# Leucines ringed by charge: reading a helical target through a small binder

How does a small protein hold a surface that is greasy in the middle and charged around the edge? That is the problem here. The target offers a patch of leucines on its helices, bordered by lysines, arginines and glutamates, with a polar loop at one side. Leucines reward side chains that shed water and fill space. Charges at the rim reward partners of opposite sign and punish a careless match. A binder has to satisfy both, often with neighboring residues on one helix.

The target is a DNA-binding protein from an unclassified Candidatus Micrarchaeota archaeon, and the sequence shown may be only one of its domains.

Target sequence: MGDEEEAQAERQKKLHAYLARMNENAAEEEKKKQLLAKLVDEKAFDRLMNVRIGHDELYNGVISLLVRLANAGQIKGKLNEEQVVKLLSTLTEREVPKIQFKRK

The binder is a 74-residue minibinder.

Starting binder sequence: MSKEELKEKIKEKFKENGVSEEAIKLIEVLADIYMENDPDPESFGLSMLKAGFILNDGNPEPAEEIMEEILAEQ

Predicted structure:
Amino acid sequence: MGDEEEAQAERQKKLHAYLARMNENAAEEEKKKQLLAKLVDEKAFDRLMNVRIGHDELYNGVISLLVRLANAGQIKGKLNEEQVVKLLSTLTEREVPKIQFKRK
Amino acid sequence: MSKEELKEKIKEKFKENGVSEEAIKLIEVLADIYMENDPDPESFGLSMLKAGFILNDGNPEPAEEIMEEILAEQ
């Protein structure tokens, strides 16, 4: 008898934790966008929004990089699209898989 | 010393301090940004060094010492 009530309470706790995490994620995403708007120009911002759709880890990697540098005062002015594309290319490293089999 | 020469010497210092080649490539992209934005070679060199140490462990403190070492080697 007590097991069913404990299971329902546990499920409700998991639901509340999940919803709280979703709200935290949405707030974090809004903060990321606000920071980006200060650190990159409009074209670069649009490029990063497109990256976010298909490459969330790369998007978060670029933001983490820019935030760490900005907090230390290492970003002056706004990065343009060309500069952001170079960062994205470097963070993805070697993305061409077919070249890899020749090196071995 | 030109910014380009300083960039290459700083890359060598990062390698000596155990910075991976992948991280050096990333730092070099940042250096190109600083090269356009910083007004003189010393400002550029400090920006590049600080960026590298911030990315490495969040501590830019070694940047000034390394810069002094590079300038003294001229």

Everything here, structures and effects on binding alike, is computed by a structure prediction model that scores the interface; nothing is measured.

In the starting model, binder helix 2 lies over the leucines. Binder Leu26 packs on target Leu65, Thr90 and Leu91; binder Leu30 on target Leu69; binder Ile33 on target Leu79 and Gln83. Binder Tyr34 hydrogen-bonds to the backbone of target Gln74. From helix 3, binder Ile54 packs on target Arg68, Ala72 and Gln74, and binder Leu55 on target Leu65. Each trial below edits the best binder so far, called the parent sequence.

## Trial 1: Lys25→Glu / Leu55→Phe

Q: Helix 2 swaps a positive charge for a negative one, and helix 3 trades a leucine for a larger aromatic ring. What happens?

A: The edited binder ranks far worse, and the parent sequence stays. Lys25 only grazes target Thr90, while Leu55 packs on target Leu65. With both edits, the model finds no placement it trusts. Phenylalanine may be too bulky for the space leucine fills, but the charge reversal came along with it, so the blame can't be assigned.

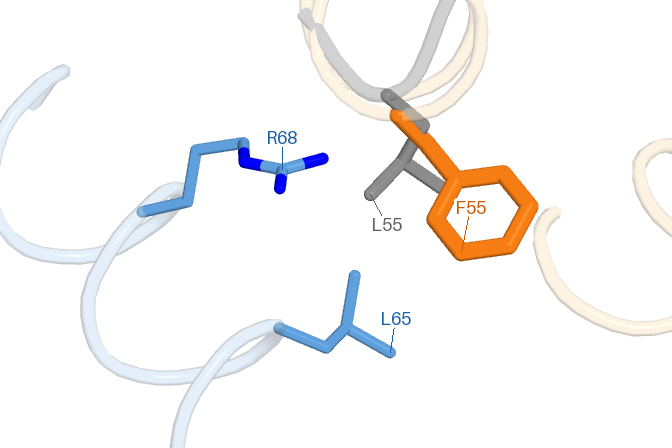
Close-up of Leu55→Phe, with the old side chain gray, the new one orange, and target residues Leu65 and Arg68 blue. Here and below, any dashes link polar atoms that lie close in one sampled model; the text counts only contacts that most of the models share.

## Trial 2: Ala23→Ser / Asn37→Gln

Q: Helix 2 gains a small hydroxyl, and the loop after it gets a longer amide. Does either matter?

A: Predicted affinity is higher, and this pair becomes the parent sequence. Ala23 had no lasting contact; Ser23 hydrogen-bonds to target Arg94. Asn37 touched target Lys76 lightly, and Gln37 reaches Gln74, Lys76 and Gly77, still lightly. The added polar contacts probably help, though the trial doesn't say which edit counts for more.

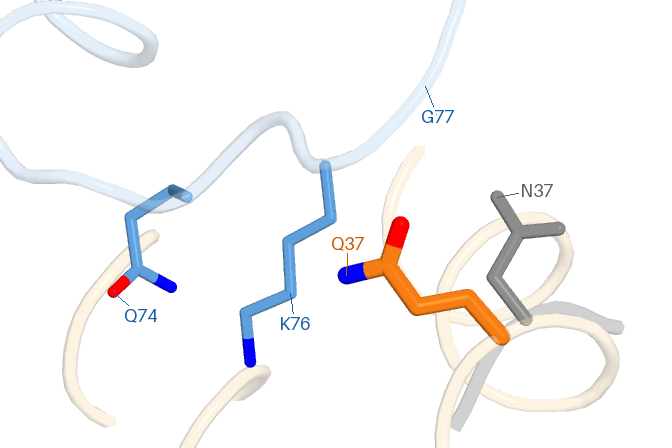
Close-up of Asn37→Gln, with target residues Gln74, Lys76 and Gly77.

## Trial 3: Leu30→Phe

Q: In the middle of helix 2, a leucine becomes an aromatic ring. Is there room for it?

A: The modelled interaction gets stronger, and Phe30 is carried forward. Leu30 packed on target Leu69 and Leu87; Phe30 covers Leu65, Leu66, Leu69, Leu79 and Leu87. The larger nonpolar surface likely suits this cluster. Binder Gln37 also gains a hydrogen bond to the backbone of target Lys76, while binder Ile54 gives up its packing on Gln74.

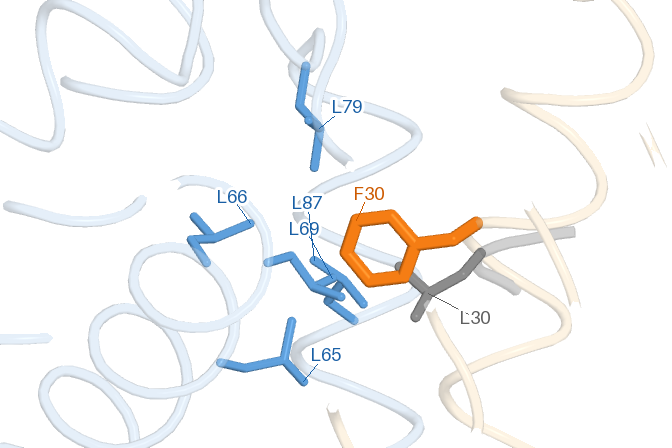
Close-up of Leu30→Phe, with target residues Leu65, Leu66, Leu69, Leu79 and Leu87.

## Trial 4: Phe30→Asp

Q: What if that same position carries a short, negatively charged side chain?

A: It ranks far worse, so Phe30 stays in the parent sequence. The ring had five target leucines around it, and with Asp30 the model no longer settles on a credible complex. This is a single edit, so the loss belongs to it. The likely reason is that a charge gains nothing from leucines and pays to leave water.

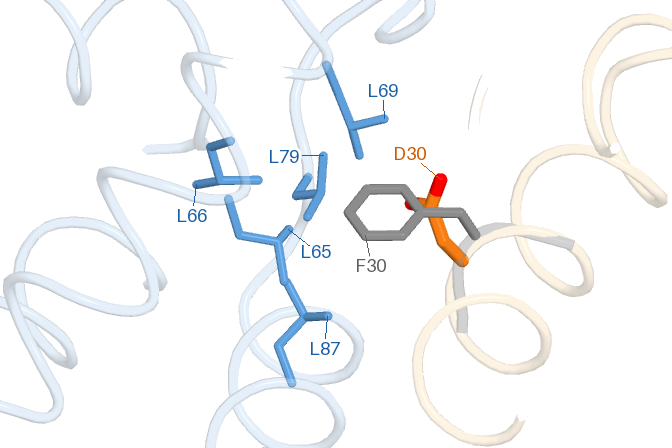
Close-up of Phe30→Asp, laid onto the earlier design's pose, with target residues Leu65, Leu66, Leu69, Leu79 and Leu87.

## Trial 5: Phe30→Arg / Gln37→Met

Q: Now position 30 gets a long positive side chain, and the loop's amide becomes a nonpolar thioether. Does length rescue the charge?

A: The modelled interaction becomes far weaker, and neither edit is kept. Phe30 packed on the five leucines, and Gln37 held the backbone of target Lys76 by a hydrogen bond. No dependable arrangement survives the pair. A charge among leucines is again a plausible cause, but Met37 was changed at the same time.

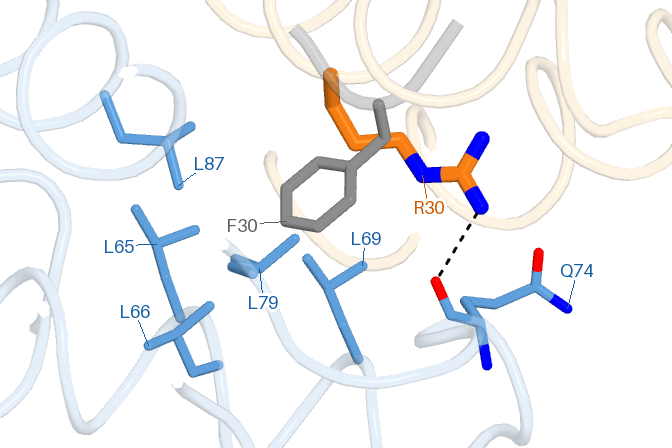
Close-up of Phe30→Arg, with target residues Leu65, Leu66, Leu69, Gln74, Leu79 and Leu87.

## Trial 6: Ser47→Pro / Leu55→Lys

Q: Helix 3 receives a proline at one position and a lysine in place of a leucine at another. Can it still dock?

A: Predicted affinity is far lower, and the parent sequence is unchanged. Ser47 hydrogen-bonded to target Lys76, and Leu55 packed on target Leu65 and Leu69. Afterwards the binding mode can't be predicted with any confidence. Proline tends to disturb helices and lysine puts charge beside leucines, so either edit could be responsible.

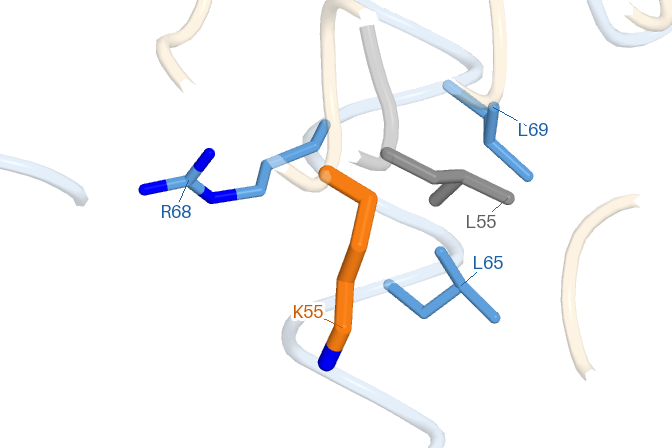
Close-up of Leu55→Lys, with target residues Leu65, Arg68 and Leu69.

## Trial 7: Ile24→Val / Ser47→Lys

Q: Helix 2 loses one methylene group, and helix 3 gains a long positive side chain near the target's loop. Which way does it go?

A: This version ranks better and becomes the parent sequence. Position 24 has no lasting target contact before or after. Ser47's hydrogen bond to target Lys76 gives way to one from the backbone of Lys47 to target Gln74, which binder Tyr34 also hydrogen-bonds. Yet Phe30 no longer packs on Leu79, and binder Asp38 loses a salt bridge with Lys76. These mixed changes don't fully explain the gain.

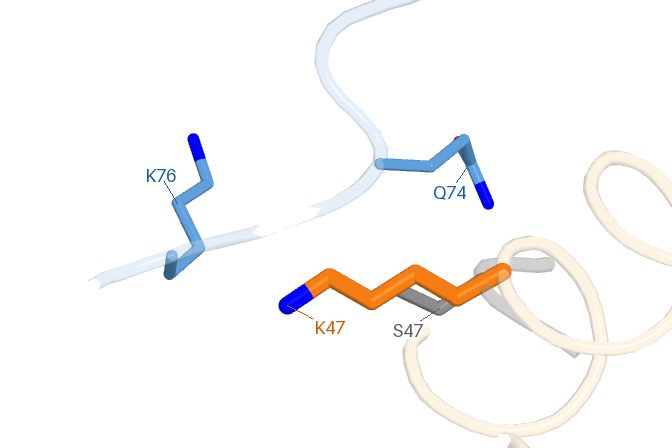
Close-up of Ser47→Lys, with target residues Gln74 and Lys76.

## Trial 8: Lys25→Glu / Leu26→Val / Phe30→Tyr

Q: Three neighbors on helix 2 change: a charge flips, a leucine shrinks, and a ring gains a hydroxyl. Does the helix keep its grip?

A: It ranks far worse, and all three edits are dropped. Lys25 formed a salt bridge with target Glu93, Leu26 packed on Leu65, Thr90 and Leu91, and Phe30 sat among four leucines. The model now offers no reliable pose. Glu25 would set like charges near each other, which may hurt, but the three effects can't be separated.

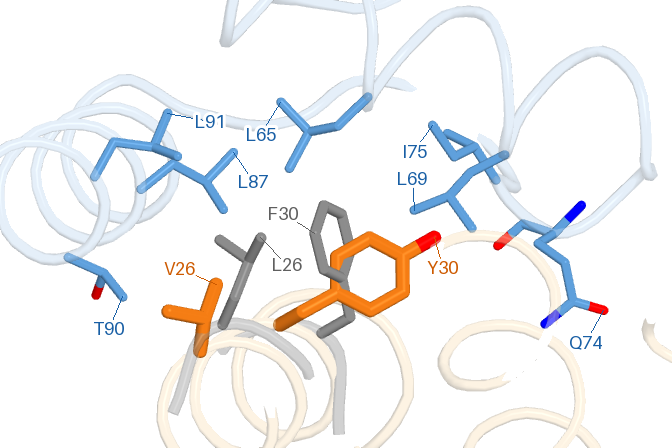
Close-up of Phe30→Tyr and Leu26→Val, laid onto the earlier design's pose, with target residues Leu65, Leu69, Gln74, Ile75, Leu87, Thr90 and Leu91.

## Trial 9: Ser23→Gln / Phe30→Tyr / Ala51→Glu

Q: Tyrosine returns at position 30, this time with a longer amide at 23 and an acid at 51 on helix 3. Is the company better?

A: The modelled interaction is far weaker, and the parent sequence holds. Ser23 had no lasting contact by this point, Ala51 lay lightly against target Leu69 and Gln74, and Phe30 packed on Leu65, Leu66, Leu69 and Leu87. Confidence in the complex disappears. A polar hydroxyl among leucines may be a cost, but Tyr30 has yet to be tried alone.

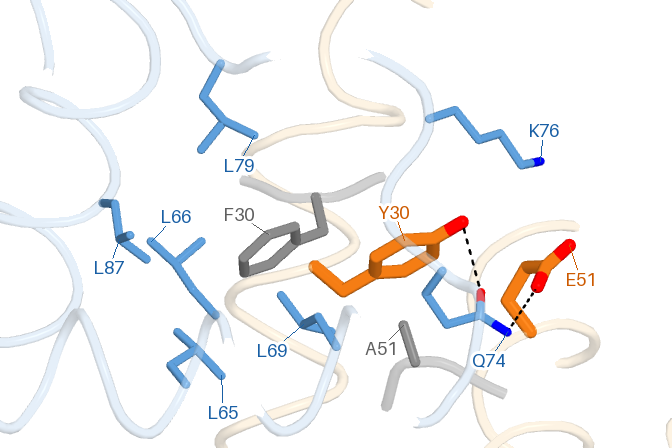
Close-up of Phe30→Tyr and Ala51→Glu, with target residues Leu65, Leu66, Leu69, Gln74, Lys76, Leu79 and Leu87.

## Trial 10: Gln37→Ala / Lys47→Glu

Q: The loop side chain is cut short, and the lysine on helix 3 becomes an acid. What does the polar edge make of it?

A: Predicted affinity is far lower, so both edits are set aside. Gln37's hydrogen bond to the backbone of target Lys76 shrinks to a faint touch from Ala37. Glu47 still hydrogen-bonds to target Gln74, but Tyr34 loses its own bond there, while binder Lys50 gains packing on Gln74. The rearranged contacts seem too modest to explain so large a drop.

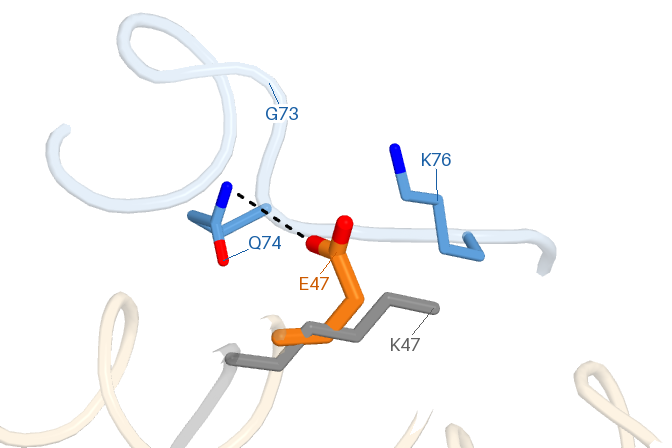
Close-up of Lys47→Glu, with target residues Gly73, Gln74 and Lys76.

## Trial 11: Ile33→Leu / Glu36→Leu / Ile54→Val

Q: Two isoleucines become close nonpolar relatives, and an acid on helix 2 becomes a leucine. Is greasy enough?

A: It ranks far worse, and the parent sequence remains. Ile33 packed on target Leu79 and Gln83, Ile54 on Arg68, Leu69 and Ala72, and Glu36 only brushed Gln83. The combined version gives no trustworthy complex. Small differences in shape may matter, but the trial can't say at which position.

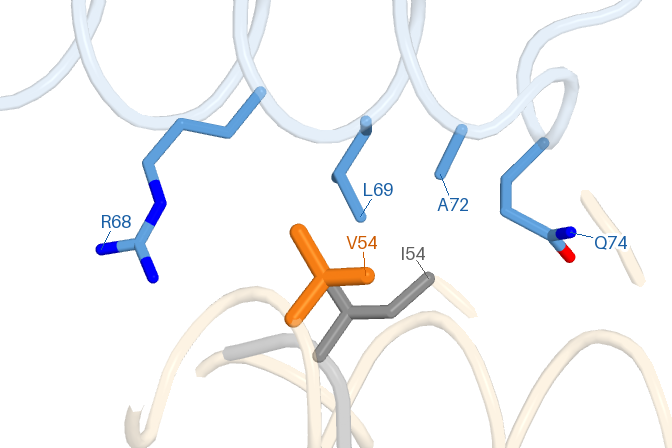
Close-up of Ile54→Val, with target residues Arg68, Leu69, Ala72 and Gln74.

## Trial 12: Gln37→Glu / Pro39→Leu / Leu46→Arg

Q: The loop gains a negative charge and loses a proline, and helix 3 swaps a leucine for an arginine. Do these pay?

A: The modelled interaction gets stronger, and all three edits enter the parent sequence. Gln37's hydrogen bond to the backbone of target Lys76 is gone, but Glu37 packs on that lysine, where opposite charges probably help. Positions 39 and 46 have no lasting target contact in either version. Lys47 adds packing on Gln74. The share owed to each edit is unknown.

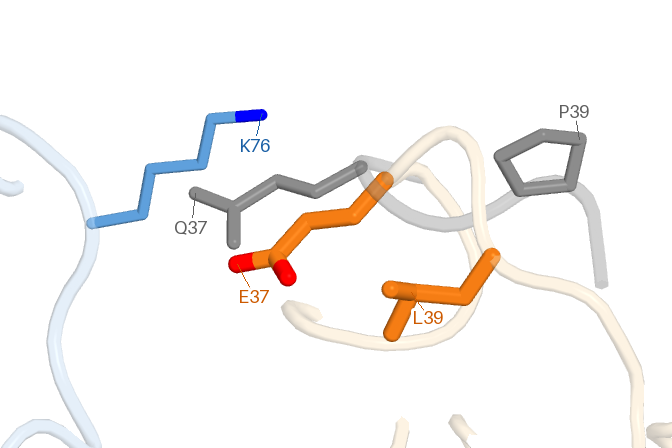
Close-up of Gln37→Glu and Pro39→Leu, with target residue Lys76.

## Trial 13: Glu68→Lys

Q: On helix 4, an acid becomes a base. Can a residue away from the interface matter?

A: Predicted affinity is lower, and Glu68 stays. Neither side chain has a lasting contact with the target, so the contacts leave this result unexplained.

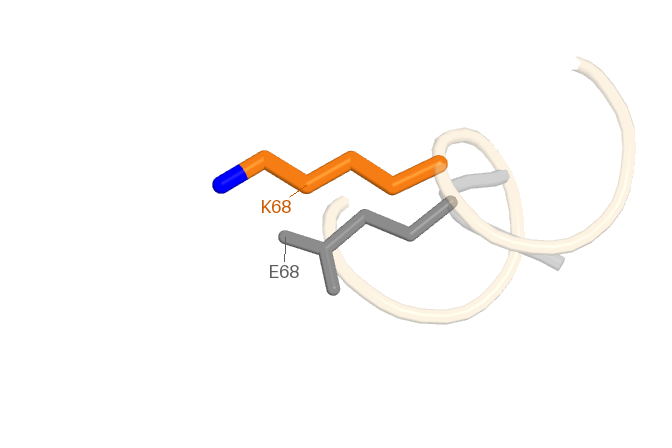
Close-up of Glu68→Lys, the old binder laid onto the new pose, with no target residue close enough to be drawn.

## Trial 14: Glu22→Leu

Q: Near the start of helix 2, an acid becomes a leucine. Charge or grease?

A: The two rank about the same, and the parent sequence is retained. Glu22 packs on target Arg94; Leu22 packs on target Thr90 instead, and Phe30 regains Leu79. One set of contacts appears to make up for the other.

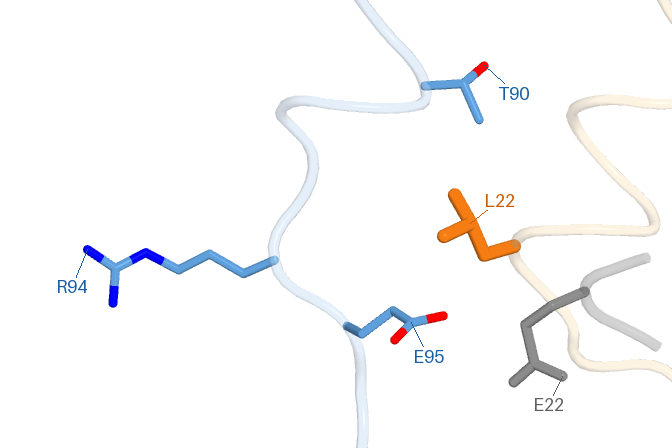
Close-up of Glu22→Leu, with target residues Thr90, Arg94 and Glu95.

## Trial 15: Ile33→Ser

Q: On helix 2, a branched nonpolar side chain becomes a small polar one, with nothing else changed. How much rests on it?

A: A great deal: it ranks far worse, and Ile33 is kept. Ile33 packs on target Leu79 and Gln83, while Ser33 makes no lasting contact. The pose shifts, Phe30 loses Leu65 and Leu66, Lys47 loses its backbone hydrogen bond to Gln74, and binder Glu22 ends up near target Glu93, like charge by like. Serine is probably too small and polar to fill isoleucine's place.

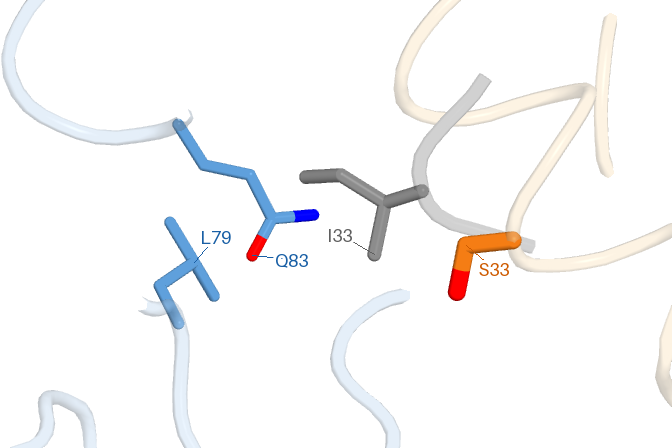
Close-up of Ile33→Ser, with target residues Leu79 and Gln83.

## Trial 16: Val24→Ile / Lys47→Arg

Q: Position 24 goes back to isoleucine, and one positive side chain replaces another at 47. Is the charge all that counts?

A: The modelled interaction gets weaker, and the parent sequence stands. Position 24 still lacks a lasting contact. Arg47 keeps the packing on target Gln74 but not the backbone hydrogen bond, a loss that may matter more than the new salt bridge between binder Asp32 and target Lys86. The edits remain unseparated.

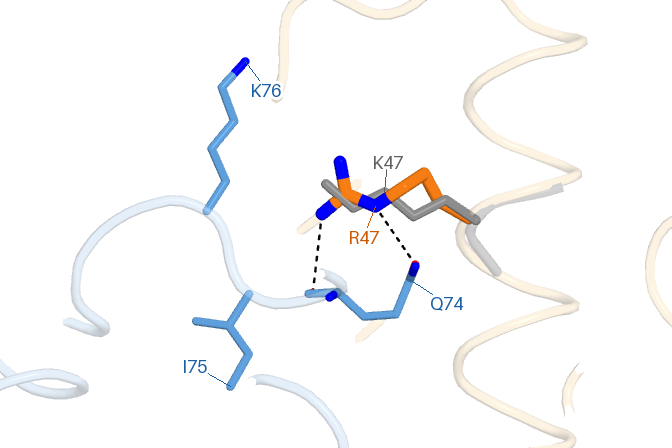
Close-up of Lys47→Arg, with target residues Gln74, Ile75 and Lys76.

## Trial 17: Ile33→Ala / Glu37→Val / Ile54→Met

Q: One isoleucine is trimmed, another becomes a flexible methionine, and the loop loses its charge. Does the interface adapt?

A: It ranks far worse, and none of the edits is adopted. Ile33 packed on target Leu79 and Gln83, Glu37 on Lys76, and Ile54 on Arg68 and Leu69. The model can't place the new version convincingly. Alanine's smaller surface is one likely cost, though three changes share the result.

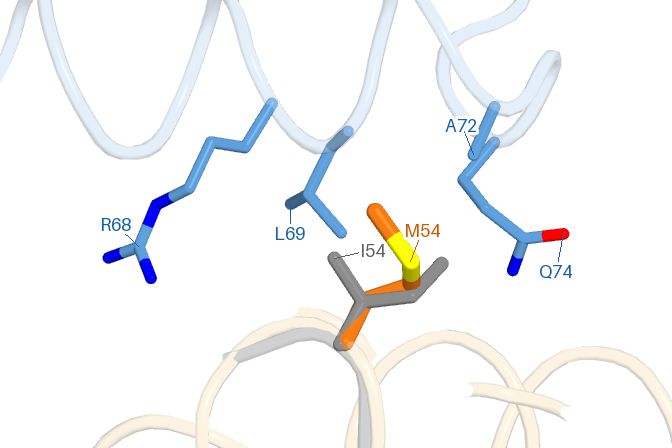
Close-up of Ile54→Met, laid onto the earlier design's pose, with target residues Arg68, Leu69, Ala72 and Gln74.

## Trial 18: Glu37→Val / Ile54→Glu

Q: The loop again takes valine, and this time position 54 takes an acid. Could target Arg68 welcome it?

A: Predicted affinity is far lower, and the parent sequence is left as it was. Glu37 packed on target Lys76, and Ile54 on Arg68 and Leu69. No pose emerges that deserves trust. Any attraction to Arg68 evidently doesn't save the pair; a charge beside Leu69 may be costly, but Val37 is a second suspect.

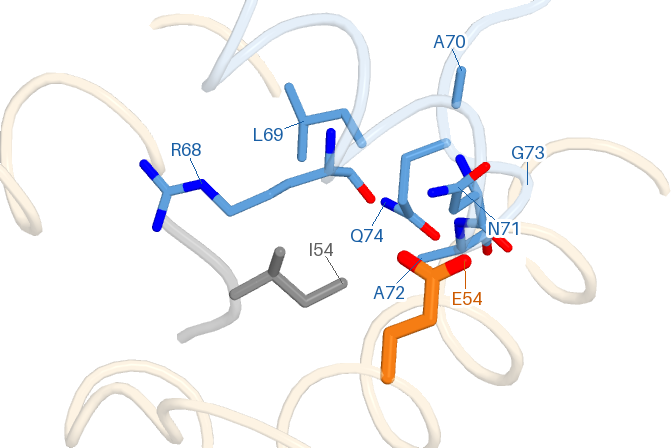
Close-up of Ile54→Glu, laid onto the earlier design's pose, with target residues Arg68, Leu69, Ala70, Asn71, Ala72, Gly73 and Gln74.

## The best binder

The best binder overall is the one formed in trial 12. It ranks far better than the starting design, and its interface is predicted with confidence.

Best binder sequence: MSKEELKEKIKEKFKENGVSEESVKLIEVFADIYMEEDLDPESFGRKMLKAGFILNDGNPEPAEEIMEEILAEQ

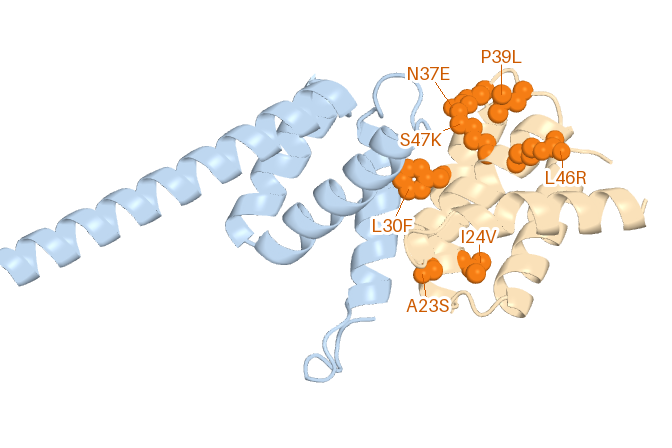
The whole final complex, with the target pale blue, the binder pale orange, and side chains that differ from the start shown as orange spheres.

## What this target wants from a binder

The predictions favor a nonpolar ridge on helix 2. Position 30 is the clearest case: phenylalanine improves on leucine among the target's leucines, and aspartate alone is ruinous. Arginine and tyrosine also fail there, but only alongside other edits. Position 33 favors isoleucine; serine alone costs a great deal, and leucine and alanine appear only in failed combinations. Leu26 packs on Leu65, Thr90 and Leu91, and its one replacement, valine, was never isolated.

On helix 3, the safest course is to keep Ile54 and Leu55. Every replacement tried at either one ranks far worse, always with a companion edit, so the case is suggestive rather than proven.

The polar edge asks for something else. Tyr34, never edited, hydrogen-bonds to the backbone of target Gln74. Lysine at 47 accompanies a gain, and arginine, glutamate and proline there all accompany losses. Glutamate at 37 fits the positive charge of target Lys76, although its benefit comes bundled with two other edits. Lys25 is best left positive near target Glu93, since both combinations containing Glu25 fail.

Position 22 accepts either glutamate or leucine. Glu68 is worth keeping even though no contact explains why. Above all, the predictions favor keeping charge out of the leucine patch, and testing edits singly wherever a combination leaves the cause in doubt.